# A nanobody against a Sphingosinithalassobacter KTSC domain-containing protein

The starting design is a 123-residue nanobody (VHH), modelled against a KTSC domain-containing protein from Sphingosinithalassobacter. All structures and binding effects here are computed predictions, not experimental findings.

Target sequence: MGRLKMPLSLSDIRNVTFYKRIDPQAELLCCEVEMRGRRYFFHERSQIWSRLIRQLETLPGFRRDWRALLAKARGAGRRMVAFERSA

Starting binder sequence: QVQLVESGGGLAKPGGSLRLSCVATGTLISRYSMGWYRQAPGKDRELVAEIFAEGVKYYADSVKGRFTISRDDAKNAVYLQMSDLKSEDTAVYYCNIARILLGGAFGDDDEYWGQGTRVTVSS

Computed backbone of the complex, before any changes:
Amino acid sequence: MGRLKMPLSLSDIRNVTFYKRIDPQAELLCCEVEMRGRRYFFHERSQIWSRLIRQLETLPGFRRDWRALLAKARGAGRRMVAFERSA
Amino acid sequence: QVQLVESGGGLAKPGGSLRLSCVATGTLISRYSMGWYRQAPGKDRELVAEIFAEGVKYYADSVKGRFTISRDDAKNAVYLQMSDLKSEDTAVYYCNIARILLGGAFGDDDEYWGQGTRVTVSS
């Protein structure tokens, strides 16, 4: 069964979480976006990465210092919730 | 087939104004981010301004207060009003659309670029 593609919609976003995938040879910065009950995954090597981030940073209450916070994370705390919409 | 056609470039004097237009065909722009980039001879292409689907605008520091981006979704077009032009603004200006599409497992996002319109600012 094929998957439907849909545009990113900022008003539907419930959560934005950044994390690093751990690889012995490389780290990869990643972003998880929760929208309409589903999770969508992005990584920094995507050609749309910079534009995605600029759009997400417009969300009210988005933590714009997320890069600094994620860079200081250690061990099991390698995730950083940058945005979460109140229920 | 997505296509972007820029127009409105030309020669201007310092302090002058120009209005660039970009008309899209092959896609509706209403749900996507549209942007203007520029490239001066021997330089890398740089972001000038961006307008998101929700209407939020972003500007490079070098043009804040002088340039205004806008969109007209009914005409499927985006505009760049340039005021207080400086010689540093001399470049080819490119229109861009980025379609961030959810639901695919492999890089389903795409970008399209216009062929550019030349802006020259000289005394």

Numbering runs sequentially along each chain and follows no antibody scheme. The binder's CDR3 lies along a loop near the target's N-terminus, where binder I100 and L102 form backbone hydrogen bonds with target L8 and M6. CDR2 and nearby framework residues face a target helix carrying R51, R54, Q55 and T58, while CDR1 touches target P7 and R51. Each round modifies the best design so far, called the parent.

## CDR1, CDR2 and the target's arginines

Round 1 makes the replacement F52V in CDR2, where the phenylalanine rests against target R54, Q55 and T58. Bearing F52V, the binder is predicted to bind less strongly. No reliable pose emerges, so lost coverage of the helix by the smaller valine is only a possible reason.

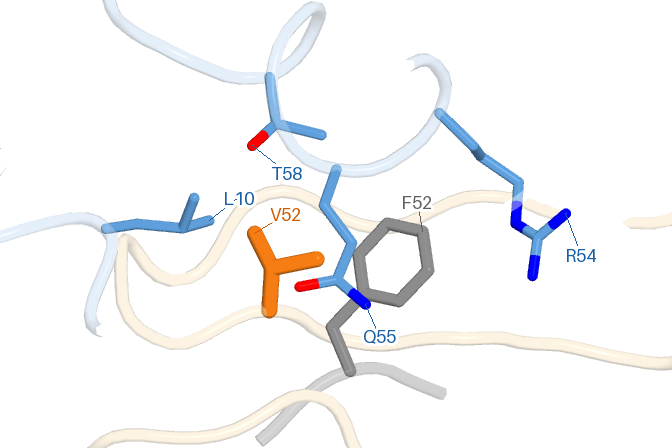
F52V near target L10, R54, Q55 and T58, with the old side chain in gray, the new one in orange and target residues in blue. The close-ups each come from a single predicted structure, whose polar contacts are dashed; some don't hold up in repeat predictions, and the text doesn't count them.

Round 2 tries Y32N in CDR1, replacing a ring that touches target P7. Bottom line on Y32N: predicted binding is about the same, and the parent stays. The asparagine cannot be placed with confidence, but the outcome suggests that the ring contributes little.

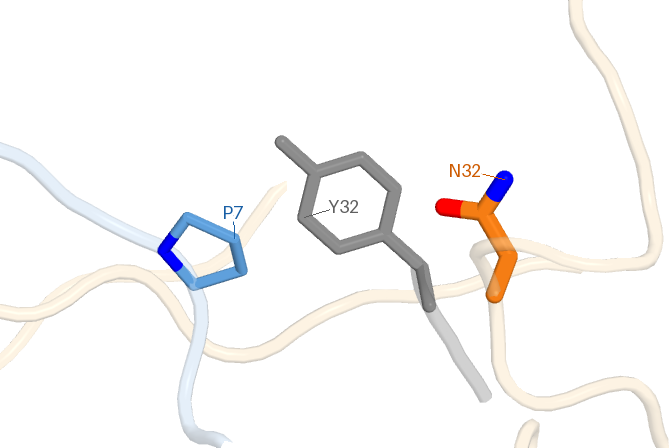
Y32N beside target P7.

Round 3 combines E50N+D109P. Binder E50 in CDR2 forms salt bridges with target R51 and R54, and binder D109 in CDR3 touches target I48. The pair hurts predicted binding, and the pose is uncertain. Losing the salt bridges could be responsible, as could the constraint proline puts on the loop.

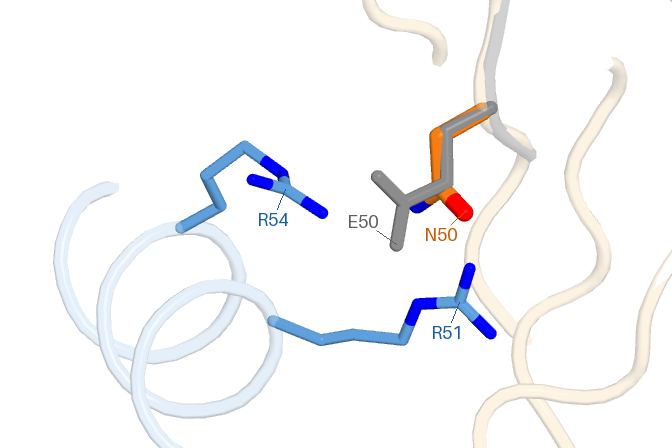
E50N near target R51 and R54, with the variant laid onto the parent's pose.

Round 4 changes that salt-bridging glutamate alone, as E50Q. With E50Q, the binder is expected to bind less avidly. There is no dependable pose, but glutamine is close to glutamate in size, which points to the negative charge as the useful feature beside the target's arginines.

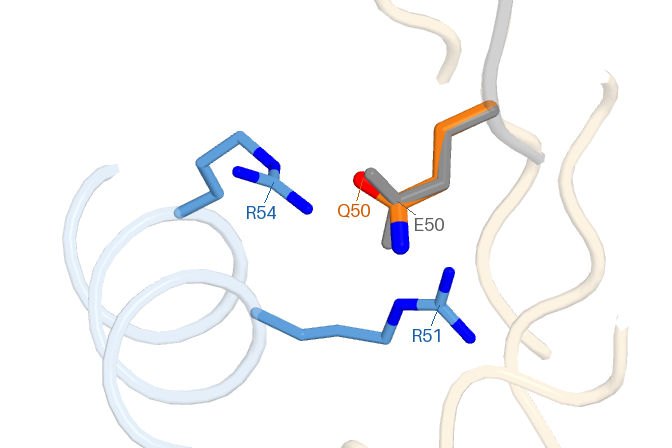
E50Q overlaid on the parent's pose, beside target R51 and R54.

## CDR3 between the target's loop and helix

Round 5 introduces L102K. The leucine sits among target L8, M35, Y40 and F42, a largely hydrophobic patch. The model says L102K weakens the interface. The new contacts are unresolved, though lysine would plausibly pay a price for bringing its charge out of water into this patch.

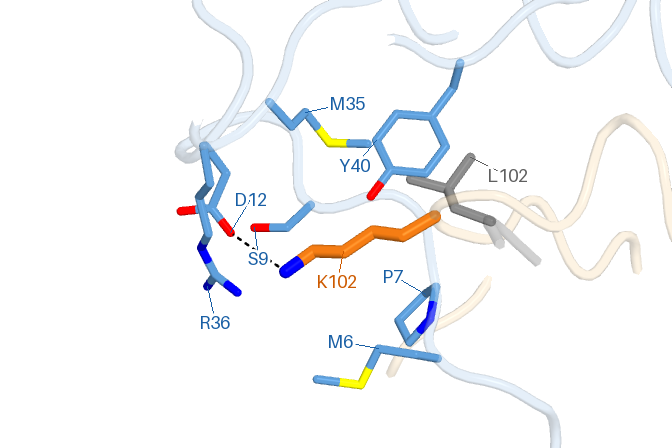
L102K with nearby target residues including M6, P7, M35 and Y40.

Round 6 pairs Y32R+I100F. Binder Y32 touches target P7, and the side chain of binder I100 lies against target L8 and L52. Bearing both replacements, the binder is predicted to bind less strongly, so the starting design remains the parent. Its variant has no trustworthy pose. Phenylalanine might crowd the site, or arginine might be unwelcome on an already basic surface.

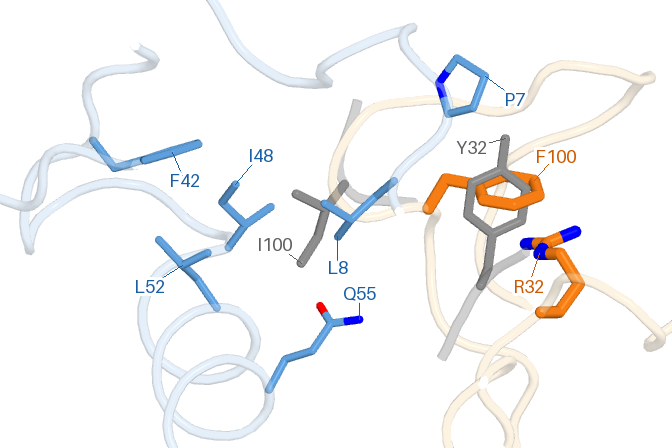
Y32R+I100F with target P7, L8, F42, I48, L52 and Q55.

Round 7 makes A98Y in CDR3, where the small alanine touches target R51. Bottom line on A98Y: greatly improved predicted binding, and this design becomes the parent. The tyrosine lies against target R51 and hydrogen-bonds to target Q55. Elsewhere, binder S33 gains a hydrogen bond to target Q55, and binder E111 a salt bridge with target R51. Binder R31 and Y32 leave target P7, and binder E50 no longer lies against target R51. The ring probably fills space that alanine leaves empty and settles the binder against the helix.

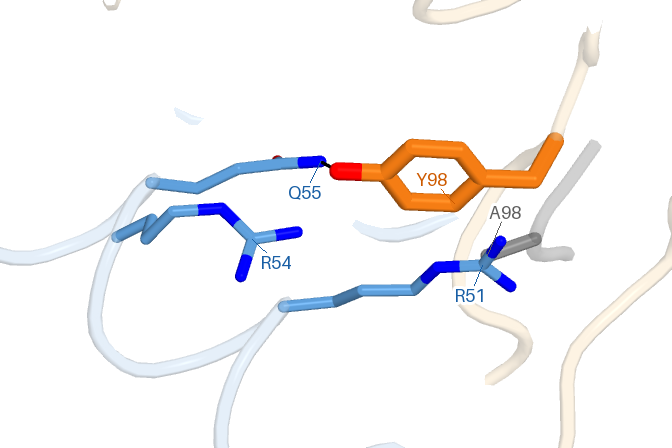
A98Y with target R51, R54 and Q55.

Round 8 tries L102R. In the new parent, the leucine contacts target M6, P7, L8, M35, Y40 and F42. This replacement badly hurts predicted binding. Arginine keeps the backbone bond to target M6 and adds hydrogen bonds to target Y40 and the P7 backbone, but loses target L8 and F42. The polar gains apparently cannot repay the lost hydrophobic contact.

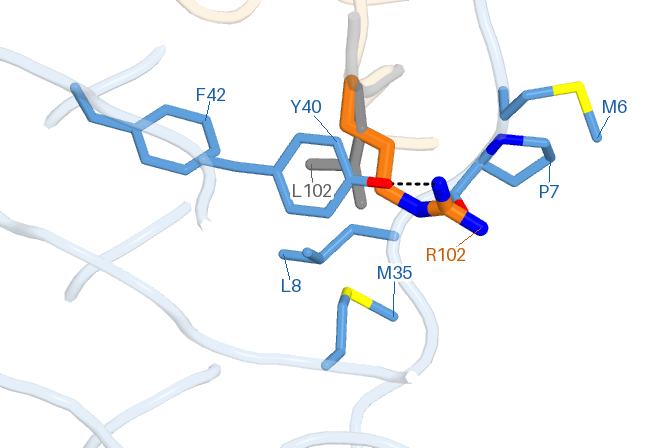
L102R among target M6, P7, L8, M35, Y40 and F42.

Round 9 combines V56I+Y98A. Binder V56 in CDR2 touches target T58, while binder Y98 engages target R51 and Q55. With this pair, the binder is expected to bind far less avidly. Isoleucine still touches target T58, but binder positions 98 and 33 lose their hydrogen bonds to target Q55, and CDR1 returns to target P7. This largely reverses round 7, so the missing tyrosine is the likely cause, although V56I is not tested alone.

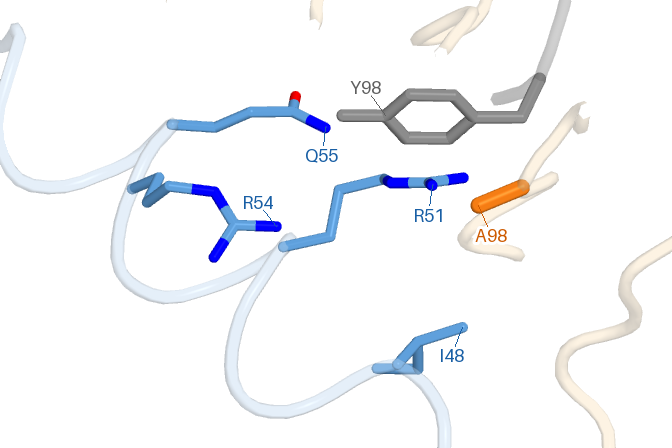
Y98A with target I48, R51, R54 and Q55.

Round 10 makes I100D, at an isoleucine now nestled against target L8, R51 and L52. The model says I100D severely weakens the interface, and it offers no credible pose. Despite the nearby arginine, a short, charged side chain probably suits the target's leucines poorly.

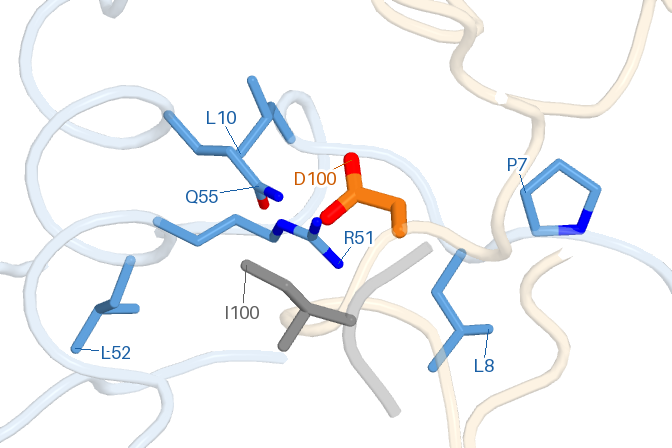
I100D with surrounding target residues including L8, R51 and L52.

Round 11 pairs L102D+D108E. Binder L102 occupies the hydrophobic patch, and binder D108 forms a salt bridge with target K5. Bearing these replacements, the binder is predicted to bind much less strongly. Aspartate 102 holds on to target M6 and Y40 but loses P7, L8, M35 and F42, while glutamate 108 finds no lasting partner. Either loss could matter, and keeping the charge at 108 does not preserve its salt bridge in this variant.

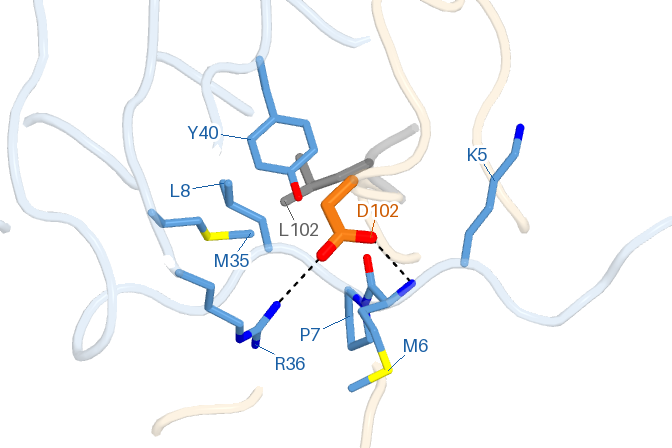
L102D with nearby target residues including M6, L8, M35 and Y40.

## Along CDR3 and across to CDR2

Round 12 tries D109F. In the parent, still the A98Y design, the aspartate touches target I48 and forms a salt bridge with target R51. Bottom line on D109F: predicted binding is essentially unaffected, and the replacement is not kept. Phenylalanine retains the contact with target I48 without the salt bridge, and binder I100 loses touch with target R51. A larger nonpolar surface against target I48 may offset those losses.

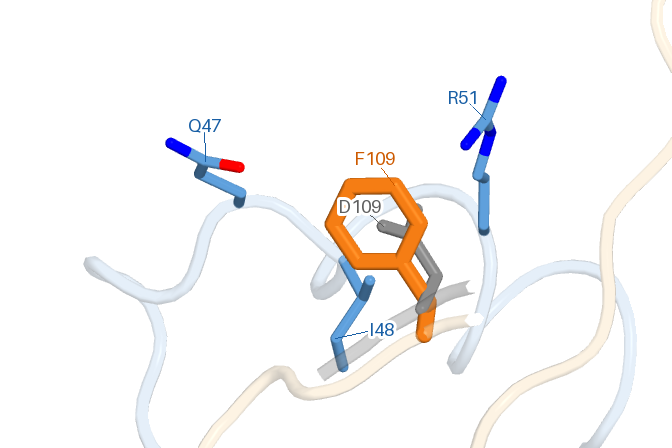
D109F beside target Q47, I48 and R51.

Round 13 introduces G103Y, at a glycine that only grazes target Y40. It makes little difference to predicted binding, so glycine stays. The tyrosine reaches target R3 and K5, while binder L102 loses contact with target P7. The changes may cancel, or contacts with these flexible side chains may be worth little.

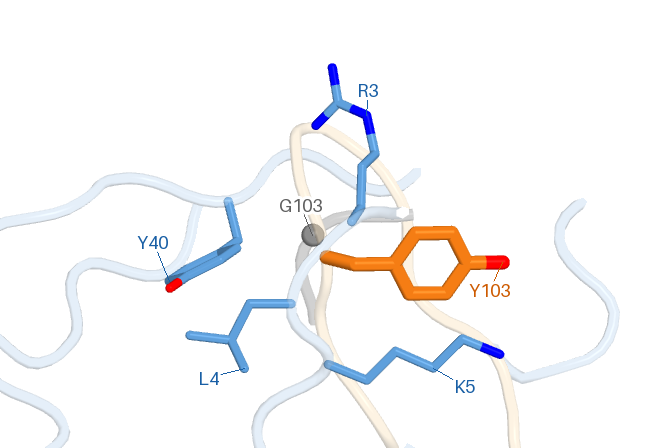
G103Y with target R3, L4, K5 and Y40.

Round 14 makes L102H, again replacing the leucine in the hydrophobic patch. With L102H, the binder is expected to bind far less avidly. Histidine keeps the backbone bond to target M6 and gains a hydrogen bond to the target P7 backbone. Like arginine and aspartate, it loses target L8 and F42, which supports the idea that this site needs a nonpolar side chain that reaches them.

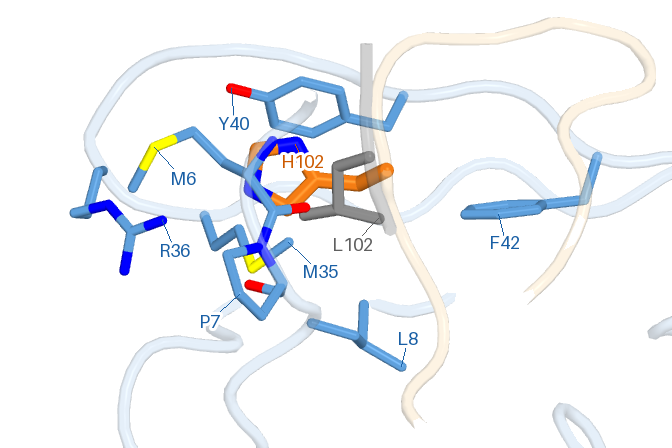
L102H amid target residues including P7, L8, M35, Y40 and F42.

Round 15 combines Y58Q+I100K. Binder Y58 in CDR2 leans on target R54, and binder I100 on target L8, R51 and L52. The model says the pair greatly weakens the interface, and the pose is too uncertain to assign contacts. Lysine would put a positive charge beside the target's leucines and R51, while glutamine removes a ring from target R54. Their effects cannot be separated.

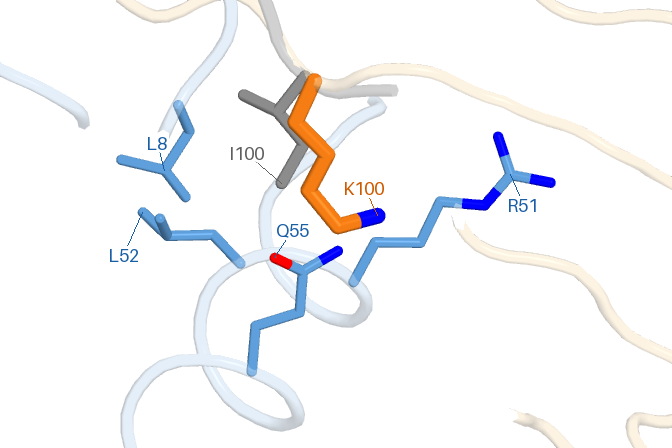
I100K near target L8, R51, L52 and Q55, with the variant superimposed on the parent's pose.

Round 16 pairs F52V+L102M. Binder F52 covers target R54, Q55 and T58, and binder L102 fills the hydrophobic patch. Bearing F52V+L102M, the binder is predicted to bind more strongly, and both replacements pass into the new parent. Methionine keeps the backbone bond and the contacts with target L8 and F42, gives up target P7 and reaches target V33. Valine stays on target Q55 and T58 but loses R54. Since F52V alone is unfavorable in round 1, a better fit by the flexible, nonpolar methionine is a plausible explanation. That round has a different parent, however, and L102M is not tested alone, so the gain belongs to the pair.

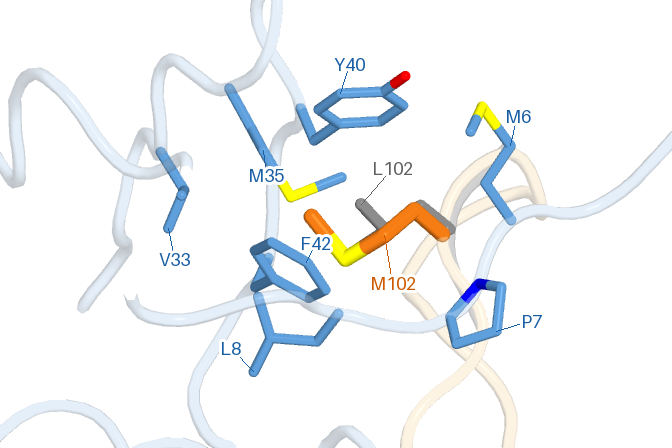
L102M among target M6, P7, L8, V33, M35, Y40 and F42.

Round 17 makes D109E, lengthening the acid that touches target I48 and pairs with target R51. Bottom line on D109E: improved predicted binding, and it is carried forward. Glutamate has the same partners, so the contacts do not explain the gain. Its extra methylene may allow a more comfortable salt bridge.

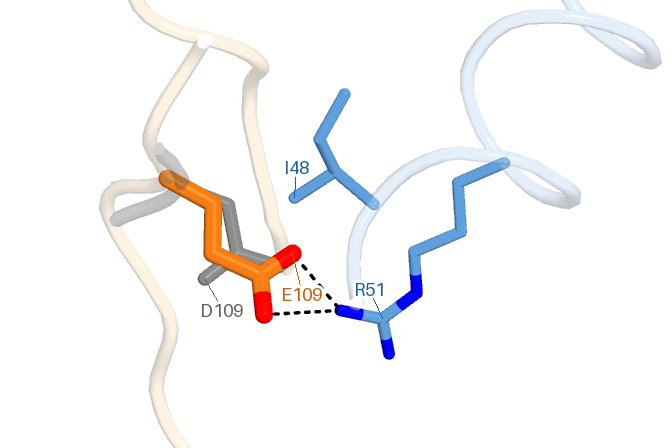
D109E beside target I48 and R51.

Round 18 combines Y98F+L101S. In this parent, binder Y98 rests on target R51 without its earlier hydrogen bond to target Q55, and binder L101 touches target K5 and P7. Together the replacements sharply reduce predicted binding, and the parent stays. Phenylalanine remains on target R51, while serine keeps target K5 but loses P7. The shorter side chain at 101 may be costly, though a role for the tyrosine hydroxyl cannot be excluded.

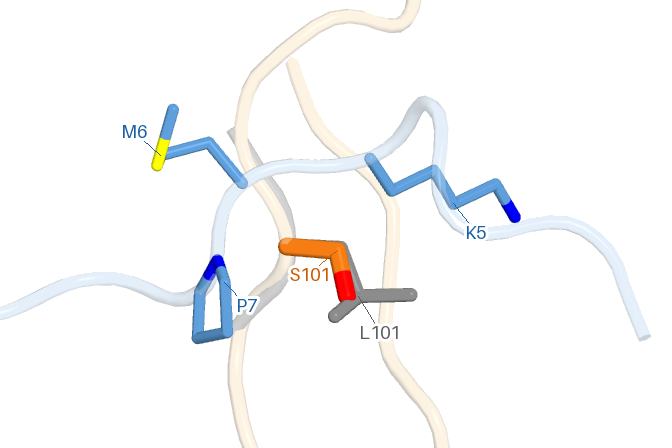
L101S with target K5, M6 and P7.

## The interface as a whole

The best design comes from round 17 and carries F52V+A98Y+L102M+D109E. Its predicted binding is far better than that of the starting design, and its interface is modelled with moderate confidence.

Final binder sequence: QVQLVESGGGLAKPGGSLRLSCVATGTLISRYSMGWYRQAPGKDRELVAEIVAEGVKYYADSVKGRFTISRDDAKNAVYLQMSDLKSEDTAVYYCNIYRILMGGAFGDEDEYWGQGTRVTVSS

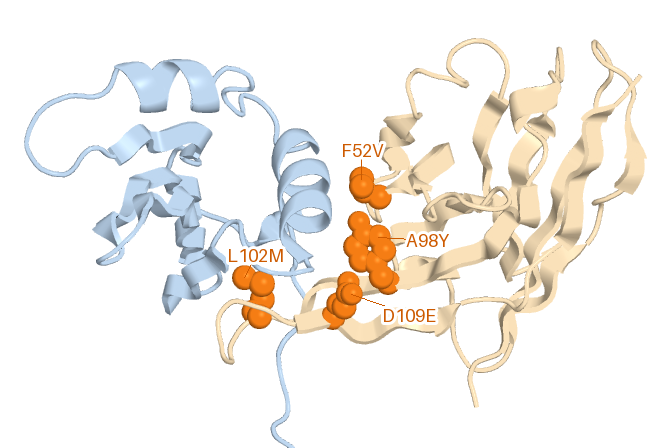
The whole final complex, with the target in pale blue, the binder in pale orange and side chains that differ from the start as orange spheres.

Along the target's N-terminal loop, the predictions favor a CDR3 that pairs its backbone with target M6 and L8 and presents nonpolar side chains. That means isoleucine at binder 100, against target L8 and L52, and methionine or leucine at binder 102, reaching target L8 and F42. Leucine at binder 101 is probably worth keeping too.

Along the helix, they favor tyrosine at binder 98 against target R51, with acidic partners for the target's arginines. In the final model, binder E50 pairs with target R54, and binder E109 and E111 pair with target R51. Valine at binder 52 is supported only alongside Y98 and M102, while binder positions 32 and 103 appear more forgiving.

The predictions argue against charged or polar side chains at binder 100 and 102, neutralizing binder E50, and shrinking binder 98 to alanine. In the hydrophobic patch especially, they favor keeping nonpolar contact over trading it for extra hydrogen bonds.